The target is a 3-oxoacyl-ACP reductase from Halieaceae.

Target sequence: MYEDLKDKVAVITGAGSGIGRATAQLLSSEGCKLVLNDLSTGNAEATRMSLASPDGAVILSADIGDPDTAGQLTKLATDNFGALHIWVNNAALSLFGPLVDCSDKDWDAVFKVTLNGAFYGVRSAIAAMRQNEGPQRGAIVNIASGAALGGEEGLGSYGAAKAALVNLTHTVAVENARDGIRCNVILPGPIATPPMLAAAAQSPGGVEGWAAQTVPGRLGEPEEIANAICFLVSQQASYINGTMLRVDGGVSARTNSPRFD

Starting minibinder sequence: SLKIKEEDIEQLQVYEGLVEVTLPKEILEKGKAKAKLRLKGEPEPLPVVAYQSRPGRLYIINPKIKEGDEVEYEIIIE

Predicted starting complex, target first:
């Protein structure tokens, strides 16, 4: 329950499923107005219809990797709701495979969506947030990954883009703090999202065997990441800026040493 | 066993590779879900895997499912 979020205007990229959808649902329940971005109109509309206040949300179905999309999202926020206070960079693209087999085209595609899209979002959000009355003008949350800080086989281009996103977060936080704009990054662990579940179902132990490898023995839920996002954009996080927040059930707290059990 | 009625489904969404089903929490706490799923217009059901990620959330998984497909389904809790 965050009373300060009532009537705040949030843009969420990748809002049609998973973490983005859960974030949209939670922020709507806190009284936010929303601009929902996703490649799929159908998925974005399903998210909107699931909100506490569907009429408080508008949709733009577009590729965040297009340099014009972030400006269009910002314009929708200001045209429909009069301001922009919150930006969640959640949209991403990963293409699985060893780096030696990663084509230049696939490398560029991952970076275009996963890094450049987030940069376009940050740049557009800052410009709009500076127009707000202070002292707290805005909050940005970037969704990275544990792959940003540790090598994951098959996710090299994605991990590189997410590592760059972590550093971008630091720069944005430092440059904009005196304007009352905060920027933080979340590093999710294994979360029960459609792409993750579809991939895990192909593994030898299935989804359950994959989940058993986590520290708590279960996958995190998208809502558990959304809770962290909601906190970070609230006034209760007013002195949290430029942080990396791992939300992974303890995965990163454990060594890779062989276990005694 | 309990056959899930369409009125019990709070939300159903078709994604690439799976169907996500939202049900009242207490229904999925009663047992393990089994599912049958058929793509509309197809004569045969798909072989699917059902996974309960948490109380009230069920996934029905097959790589032939495409975003936006119309589906026919049966869900049973055993």
């Amino acid at each position: 329950m965050y009373e300060d979020l009532k009537d705040k205007v949030a843009v969420i990229t990748g809002a049609g499923s998973g973490i983005g959808r859960a974030t949209a649902q939670l922020l709507s329940s806190e009284g936010c107005k929303l601009v929902l971005n996703d490649l799929s109109t159908g998925n974005a509309e399903a998210t909107r219809m699931s909100l506490a206040s569907p009429d408080g949300a508008v949709i733009l179905s577009a590729d965040i990797g297009d340099p014009d999309t972030a400006g269009q999202l910002t314009k929708l926020a200001t045209d429909n709701f009069g301001a922009l206070h919150i930006w969640v960079n959640n949209a991403a693209l990963s293409l699985f495979g060893p780096l030696v087999d990663c084509s230049d085209k696939d490398w560029d595609a991952v970076f275009k969506v996963t890094l450049n899209g987030a940069f376009y979002g940050v740049r557009s959000a800052i410009a709009a947030m500076r127009q707000n009355e202070g002292p707290q003008r805005g909050a940005i949350v970037n969704i990275a990954s544990g792959a940003a800080l540790g090598g994951e086989e098959g996710l090299g281009s994605y991990g590189a883009a997410k590592a760059a996103l972590v550093n971008l977060t630091h720069t944005v936080a430092v440059e904009n703090a005196r304007d009352g704009i905060r920027c933080n990054v979340i590093l999710p662990g294994p979360i029960a999202t459609p792409p993750m579940l579809a991939a895990a179902a192909q593994s030898p132990g299935g989804v359950e065997g994959w989940a058993a490898q986590t520290v708590p023995g279960r996958l995190g839920e998208p809502e558990e990441i959304a809770n962290a996002i909601c906190f970070l954009v609230s006034q209760q996080a007013s002195y949290i800026n430029g942080t990396m927040l791992r939300v992974d059930g303890g995965v990163s707290a454990r060594t890779n040493s062989p276990r005694f059990d | 066993s309990l056959k899930i009625k369409e009125e019990d489904i709070e939300q159903l969404q078709v994604y690439e590779g799976l169907v996500e089903v939202t049900l009242p929490k207490e229904i999925l706490e009663k047992g393990k879900a089994k599912a049958k799923l058929r793509l509309k217009g197809e004569p045969e059901p798909l072989p699917v895997v059902a996974y309960q990620s948490r109380p009230g959330r069920l996934y029905i998984i097959n790589p032939k499912i495409k975003e936006g497909d119309e589906v026919e389904y049966e869900i049973i809790i055993e």

All structures and binding changes described here are computed predictions, not measurements.

## Variant 1

On the binder's first strand, Y15 hydrogen-bonds to target R21 and the G16 backbone and rests against S17, N43 and P194. Binder loop residue E67 hydrogen-bonds to target S40 and N43. Suppose someone swaps in Y15->P and E67->L. Would that be an upgrade for binding?

Prediction: No, a downgrade. No reliable binding pose emerges. Both substitutions remove hydrogen-bonding groups, and proline may distort the strand, so either could be responsible.

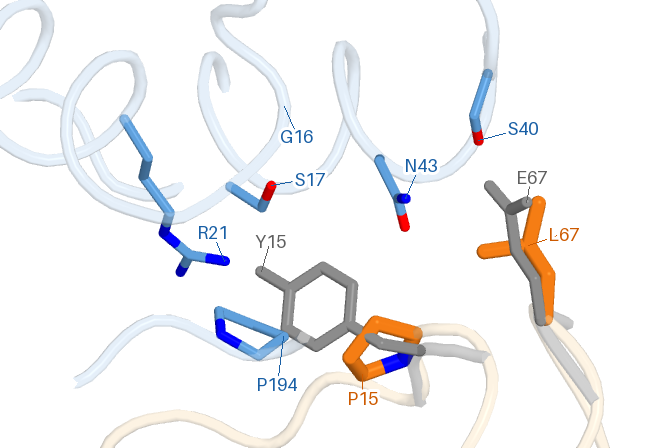
Y15->P and E67->L laid onto the earlier pose near target G16, R21, S40 and N43, with old side chains gray, new ones orange and target residues blue. Dashes in these pictures mark polar contacts in a single prediction; the text follows the consensus of the predictions, so the two can differ.

## Variant 2

Binder loop residue P55 has no lasting contact with the target. Does P55->Y leave the target bound more firmly than the starting design does?

Prediction: Yes, far more firmly. The tyrosine lies against target E221 and E223, and binder Y51 gains a hydrogen bond to E221. The larger side chain probably covers surface that proline cannot reach. This variant becomes the current lead.

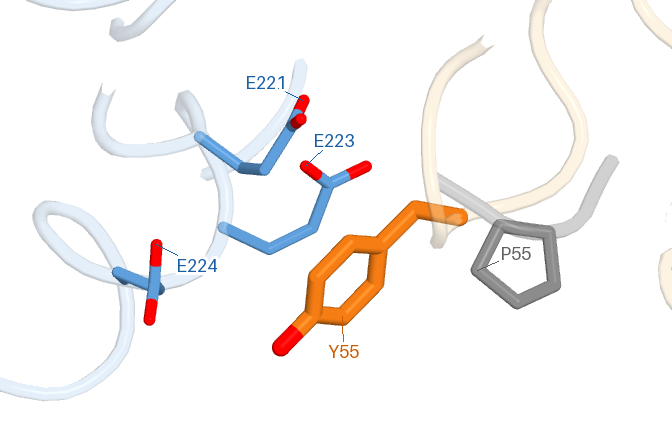
P55->Y beside target E221, E223 and E224, with the old binder laid onto the new pose.

## Variant 3

Y51, on the binder's fourth strand, touches target A192, L197 and V207 and hydrogen-bonds to E221. Binder E67 bonds to target N43. How do Y51->F and E67->A together change affinity?

Prediction: They probably leave it about unchanged. Phenylalanine keeps the nonpolar contacts, while alanine loses touch with the target. Both side-chain hydrogen bonds appear dispensable, though a new bond from the binder's R54 backbone to target E221 may compensate. Neither substitution is kept.

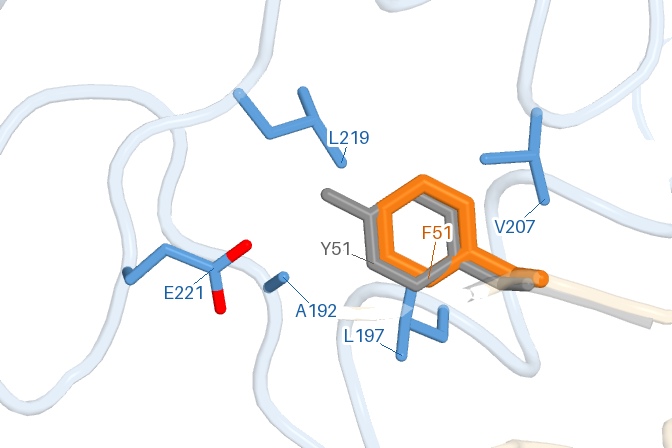
Y51->F among target A192, L197, V207 and E221.

## Variant 4

Y59, on the binder's fifth strand, leans on target L197. Would you estimate that Y59->L improves, impairs or maintains binding?

Prediction: Likely maintains. Leucine also reaches L197, suggesting that this contact needs nonpolar surface but not a ring. The current lead keeps its tyrosine.

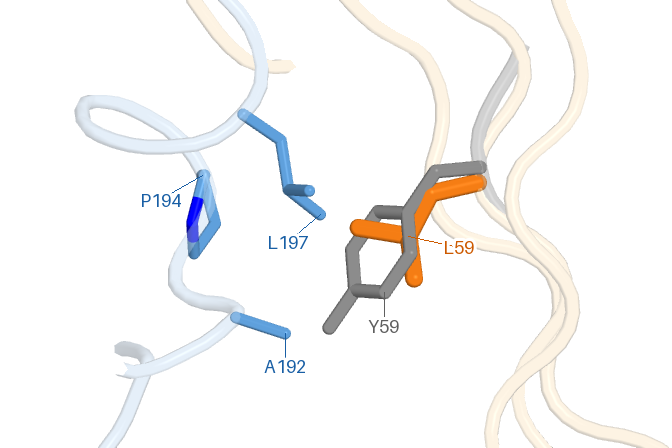
Y59->L near target A192, P194 and L197.

## Variant 5

The binder's second-strand L18 touches target P194, and its fifth-strand R57 forms salt bridges with target E221 and E223. How would binding shift if the binder took on L18->E and R57->Y?

Prediction: It would likely weaken sharply. The binder finds no convincing placement. A charge against nonpolar P194 and the loss of the salt bridges are both plausible causes.

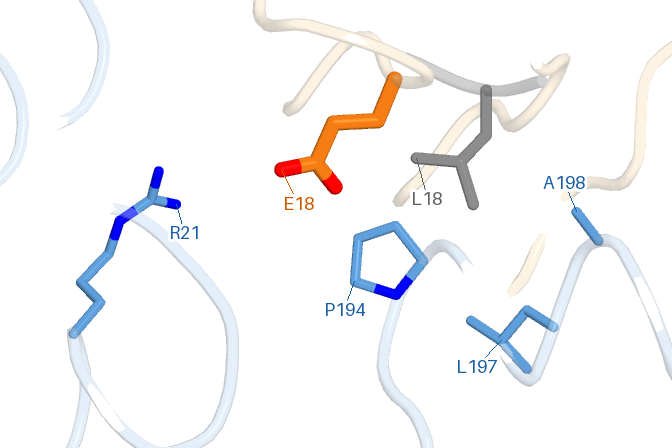
L18->E near target R21, P194, L197 and A198.

## Variant 6

The binder's first-strand Q13 hydrogen-bonds to target N43 and touches A46, while binder Y55 covers target E221 and E223. Suppose Q13->S and Y55->K go in. Is that an upgrade?

Prediction: No, more of a wash. Serine bonds to target R21 instead, and lysine lies along the same glutamates. Binder Y51 and S53 lose their bonds to target E221 as the R54 backbone gains one, so gains and losses may cancel. The current lead stands.

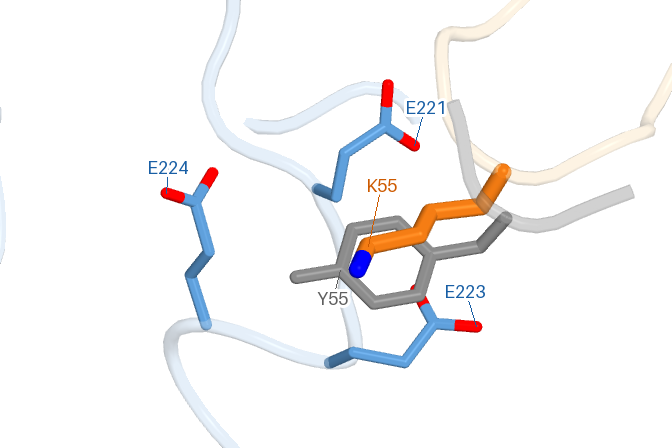
Y55->K beside target E221, E223 and E224.

## Variant 7

Binder Q13 still meets target N43 and A46 in the current lead. Does Q13->F leave the target held more firmly?

Prediction: No, far less firmly. The ring presses on target R21 and A46 but cannot bond to N43. Binder Q11 loses its bond to R21, and binder Y15 its bond to G16. Since serine is tolerated in variant 6, the likely problem is bulk disturbing polar neighbours.

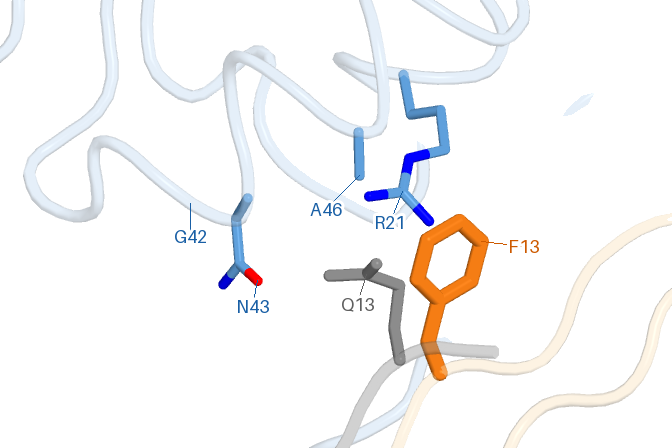
Q13->F among target R21, G42, N43 and A46.

## Variant 8

Binder loop residue E16 only grazes target A198. How does E16->D change affinity?

Prediction: Probably leaves it unchanged. Aspartate is just as peripheral, although binder Y15 loses contact with target N43. Shortening an edge residue while keeping its charge seems to matter little, and the substitution is not adopted.

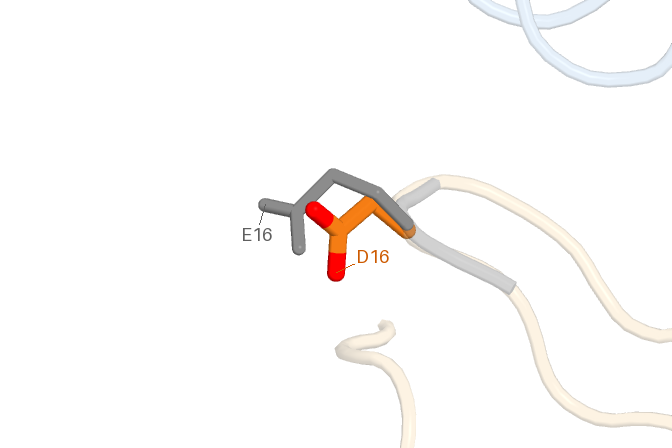
E16->D, with no target residue close enough to be drawn.

## Variant 9

E20, on the binder's second strand, forms a salt bridge with target R21. Do you expect E20->Y to improve, impair or maintain binding?

Prediction: Likely impairs, and severely. Tyrosine hardly reaches R21, which now bonds to binder Q13 in place of Q11, and binder Y15 loses its bond to target G16. The acid probably both offsets the arginine's charge and positions it for other partners.

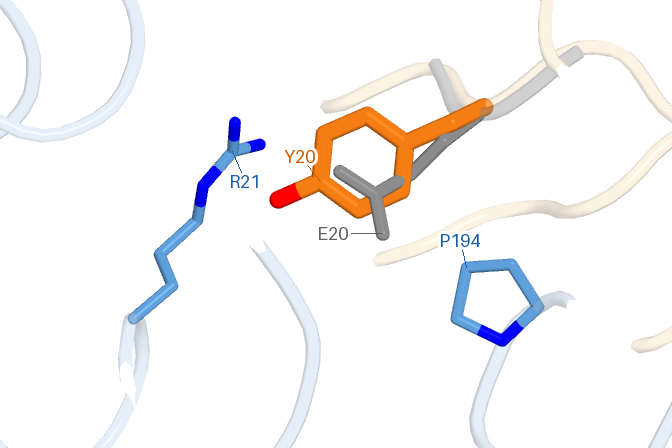
E20->Y near target R21 and P194.

## Variant 10

The binder's first-strand Q11 hydrogen-bonds to target R21 and the A46 backbone, and binder Y59 rests on target L197. How would binding shift with Q11->V and Y59->W?

Prediction: It would likely weaken greatly. Tryptophan touches target P194 as well as L197, but valine makes no stable contact, and binder Y15 loses its hold on target G16 and N43. Missing glutamine bonds could explain this, as could crowding by tryptophan.

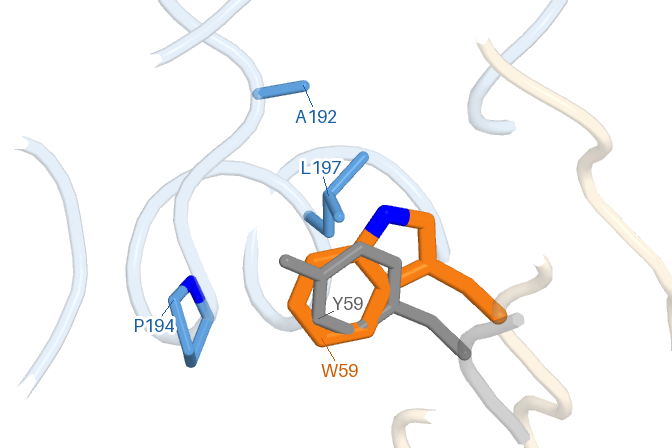
Y59->W near target A192, P194 and L197.

## Variant 11

Binder Y15 engages target G16, S17, N43 and P194, while binder R57 pairs with target E221 and E223. Suppose someone introduces Y15->G and R57->M. Would that be an upgrade?

Prediction: No, a large downgrade. The complex has no dependable arrangement. Glycine removes the ring and methionine removes the charge, which presumably undermines two separate patches at once.

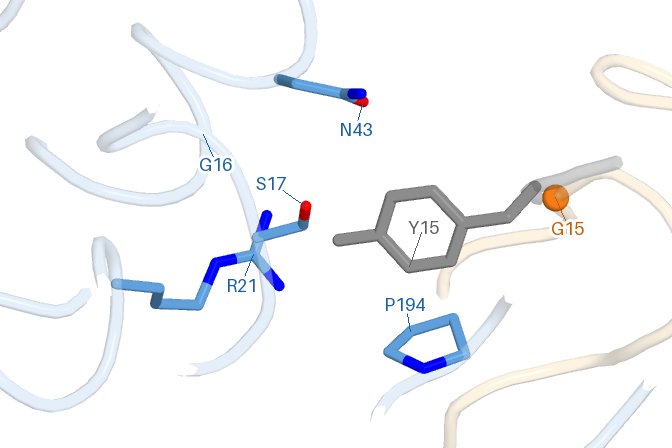
Y15->G near target G16, S17, R21, N43 and P194.

## Variant 12

Binder E20 pairs with target R21, and binder Y59 contacts target L197. Do E20->W and Y59->L leave the target bound more firmly than the current lead does?

Prediction: No, much less firmly. No trustworthy pose is found. Because Y59->L alone is neutral, suspicion falls on E20->W, which, like E20->Y, trades a salt bridge for a bulky ring.

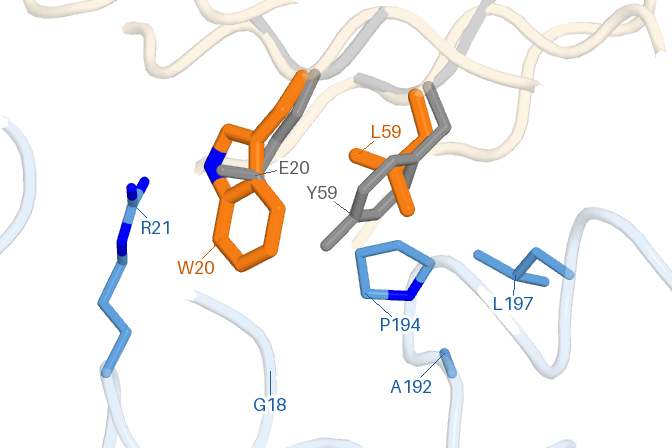
E20->W and Y59->L near target R21, P194 and L197.

## Variant 13

Binder R57 bridges target E221 and E223, and nearby binder Y59 sits on target L197. How do R57->G and Y59->W change affinity?

Prediction: They probably lower it steeply. The binder's placement becomes uncertain. Lost salt bridges are a reasonable explanation, but glycine may also loosen the strand, and tryptophan remains a suspect from variant 10.

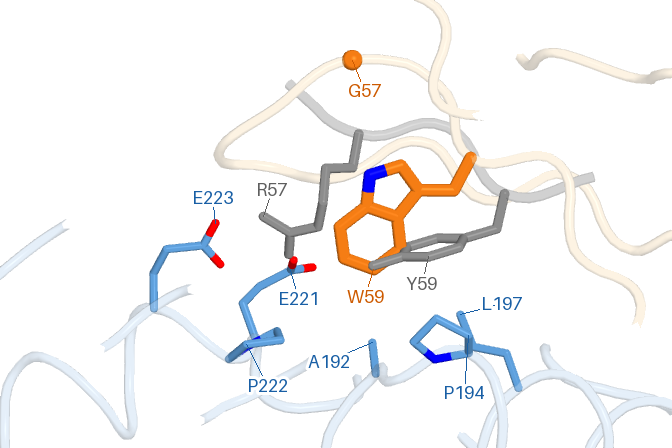
R57->G and Y59->W near target P194, L197, E221 and E223.

## Variant 14

Binder Y15 bonds to the target's G16 backbone and nestles against S17, N43 and P194. Binder Y55 lies on target E221 and E223. Would Y15->Q with Y55->N improve, impair or maintain binding?

Prediction: Likely impairs, by a wide margin. Glutamine only brushes the old site, and asparagine bonds to target E223 but leaves E221. Binder Y51 and S53 also lose their bonds to E221. Smaller polar groups may be unable to replace the broad contact of one or both rings.

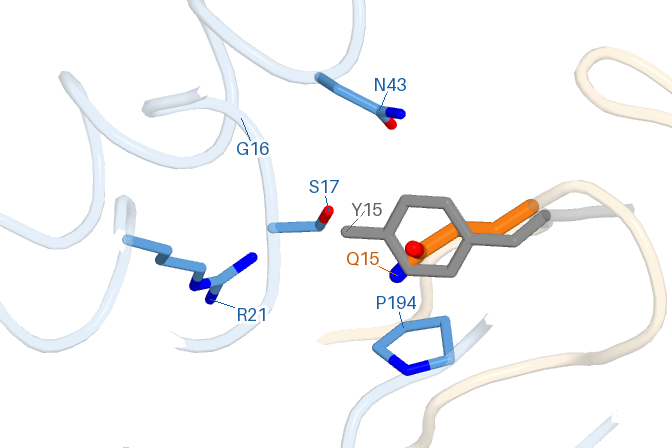
Y15->Q near target G16, S17, N43 and P194.

## Variant 15

Binder L18 rests against target P194. How would binding shift with L18->E alone?

Prediction: It would likely weaken a great deal. Glutamate still touches P194, but other contacts vanish, including binder Y51 with target E221 and binder I61 with target A201. Holding a charge against a nonpolar ring is probably costly, and could by itself account for variant 5.

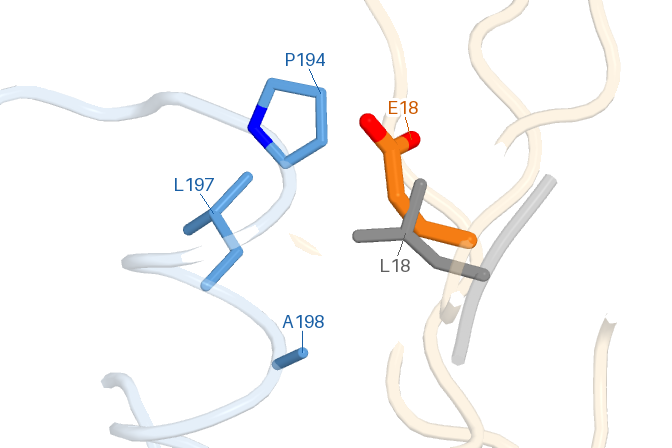
L18->E beside target P194, L197 and A198.

## Variant 16

Binder Q11 bonds to target R21 and the A46 backbone, while binder Y59 meets target L197. Suppose Q11->D and Y59->F are swapped in. Is that an upgrade?

Prediction: No, a major downgrade. No clear bound arrangement appears. Since position 59 tolerates leucine, aspartate is the likelier cause, though it is not tested alone. It is shorter than glutamine and lacks the amide that can donate a hydrogen bond.

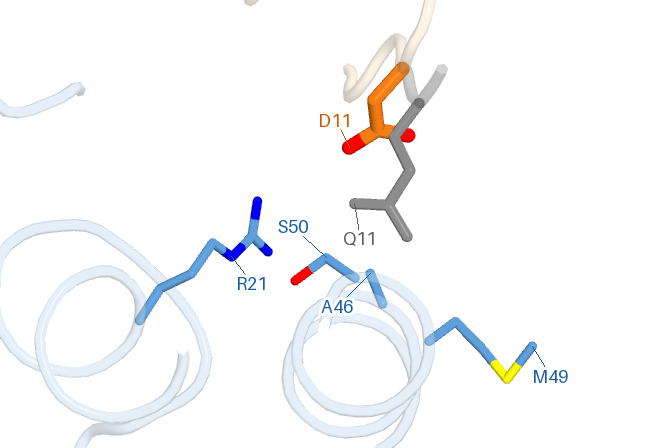
Q11->D near target R21, A46, M49 and S50.

## Variant 17

Binder L18 touches target P194, and binder Y51 lies against target A192, L197 and V207 while bonding to E221. Do L18->A and Y51->F leave the target bound more firmly?

Prediction: Yes, more firmly. Both new residues keep the nonpolar contacts. Binder Y59 now reaches target P194 and binder R54 engages target E221, though binder I61 leaves target A201. Alanine may let the surfaces settle closer, but neither substitution is tested alone. Both enter the current lead.

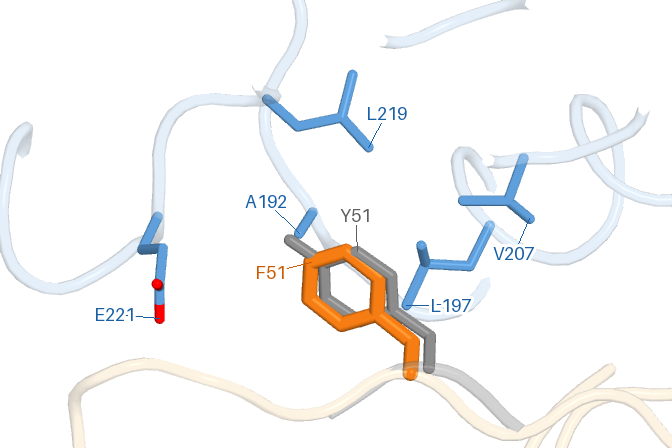
Y51->F among target A192, L197, V207 and E221.

## Variant 18

Binder Y15 still occupies the site around target G16, S17, N43 and P194, and binder R57 still pairs with target E221 and E223. How do Y15->T and R57->Y change affinity?

Prediction: They probably lower it drastically. Threonine just skims target P194, while the new tyrosine meets different target residues, R21 and Q25. This suggests that the binder shifts when both original contacts go. Neither substitution is kept.

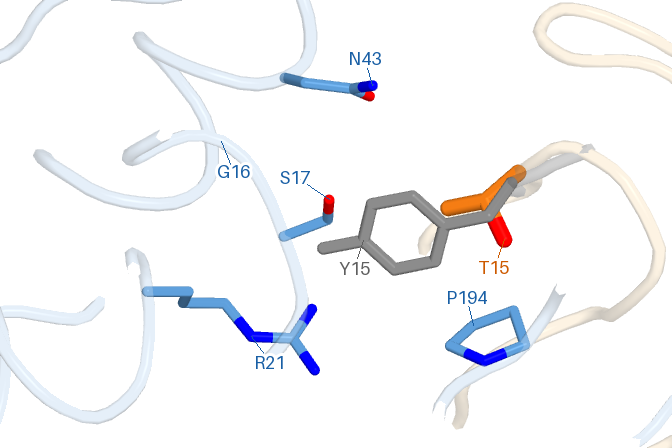
Y15->T near target G16, S17, N43 and P194.

## What the target favors

The best design is variant 17, which carries P55->Y, L18->A and Y51->F and is predicted to bind far better than the start, with a confidently modelled interface.

Final sequence: SLKIKEEDIEQLQVYEGAVEVTLPKEILEKGKAKAKLRLKGEPEPLPVVAFQSRYGRLYIINPKIKEGDEVEYEIIIE

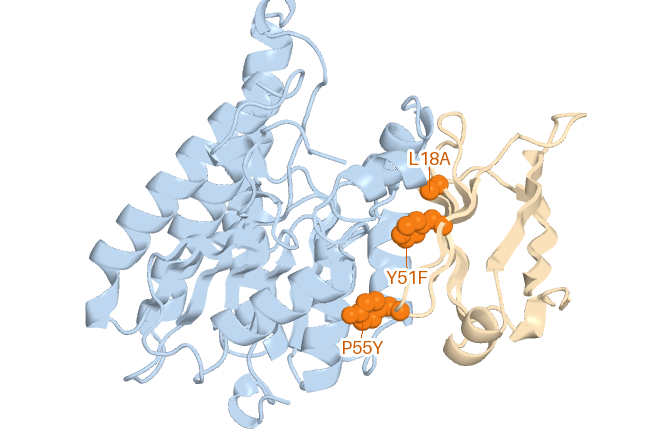
The final complex, with the target pale blue, the binder pale orange and the side chains from L18->A, Y51->F and P55->Y as orange spheres.

Around target G16, R21, N43 and A46, the predictions favor a polar network made of binder Q11, Y15 and an acidic E20, with glutamine or serine at 13. Aromatic rings at 13 or 20 are best avoided. The case for Q11 and Y15 is consistent but rests on paired substitutions.

Against nonpolar target A192, P194, L197 and V207, they favor uncharged binder residues: alanine at 18 together with phenylalanine at 51, and tyrosine or leucine at 59. Glutamate at 18 is strongly disfavored, and tryptophan at 59 appears only in losing pairs.

At acidic target E221 and E223, they favor keeping binder R57, since every pair that replaces it fares far worse. They also favor a large side chain at binder position 55, where lysine seems tolerated and tyrosine in place of proline gives the clearest predicted gain.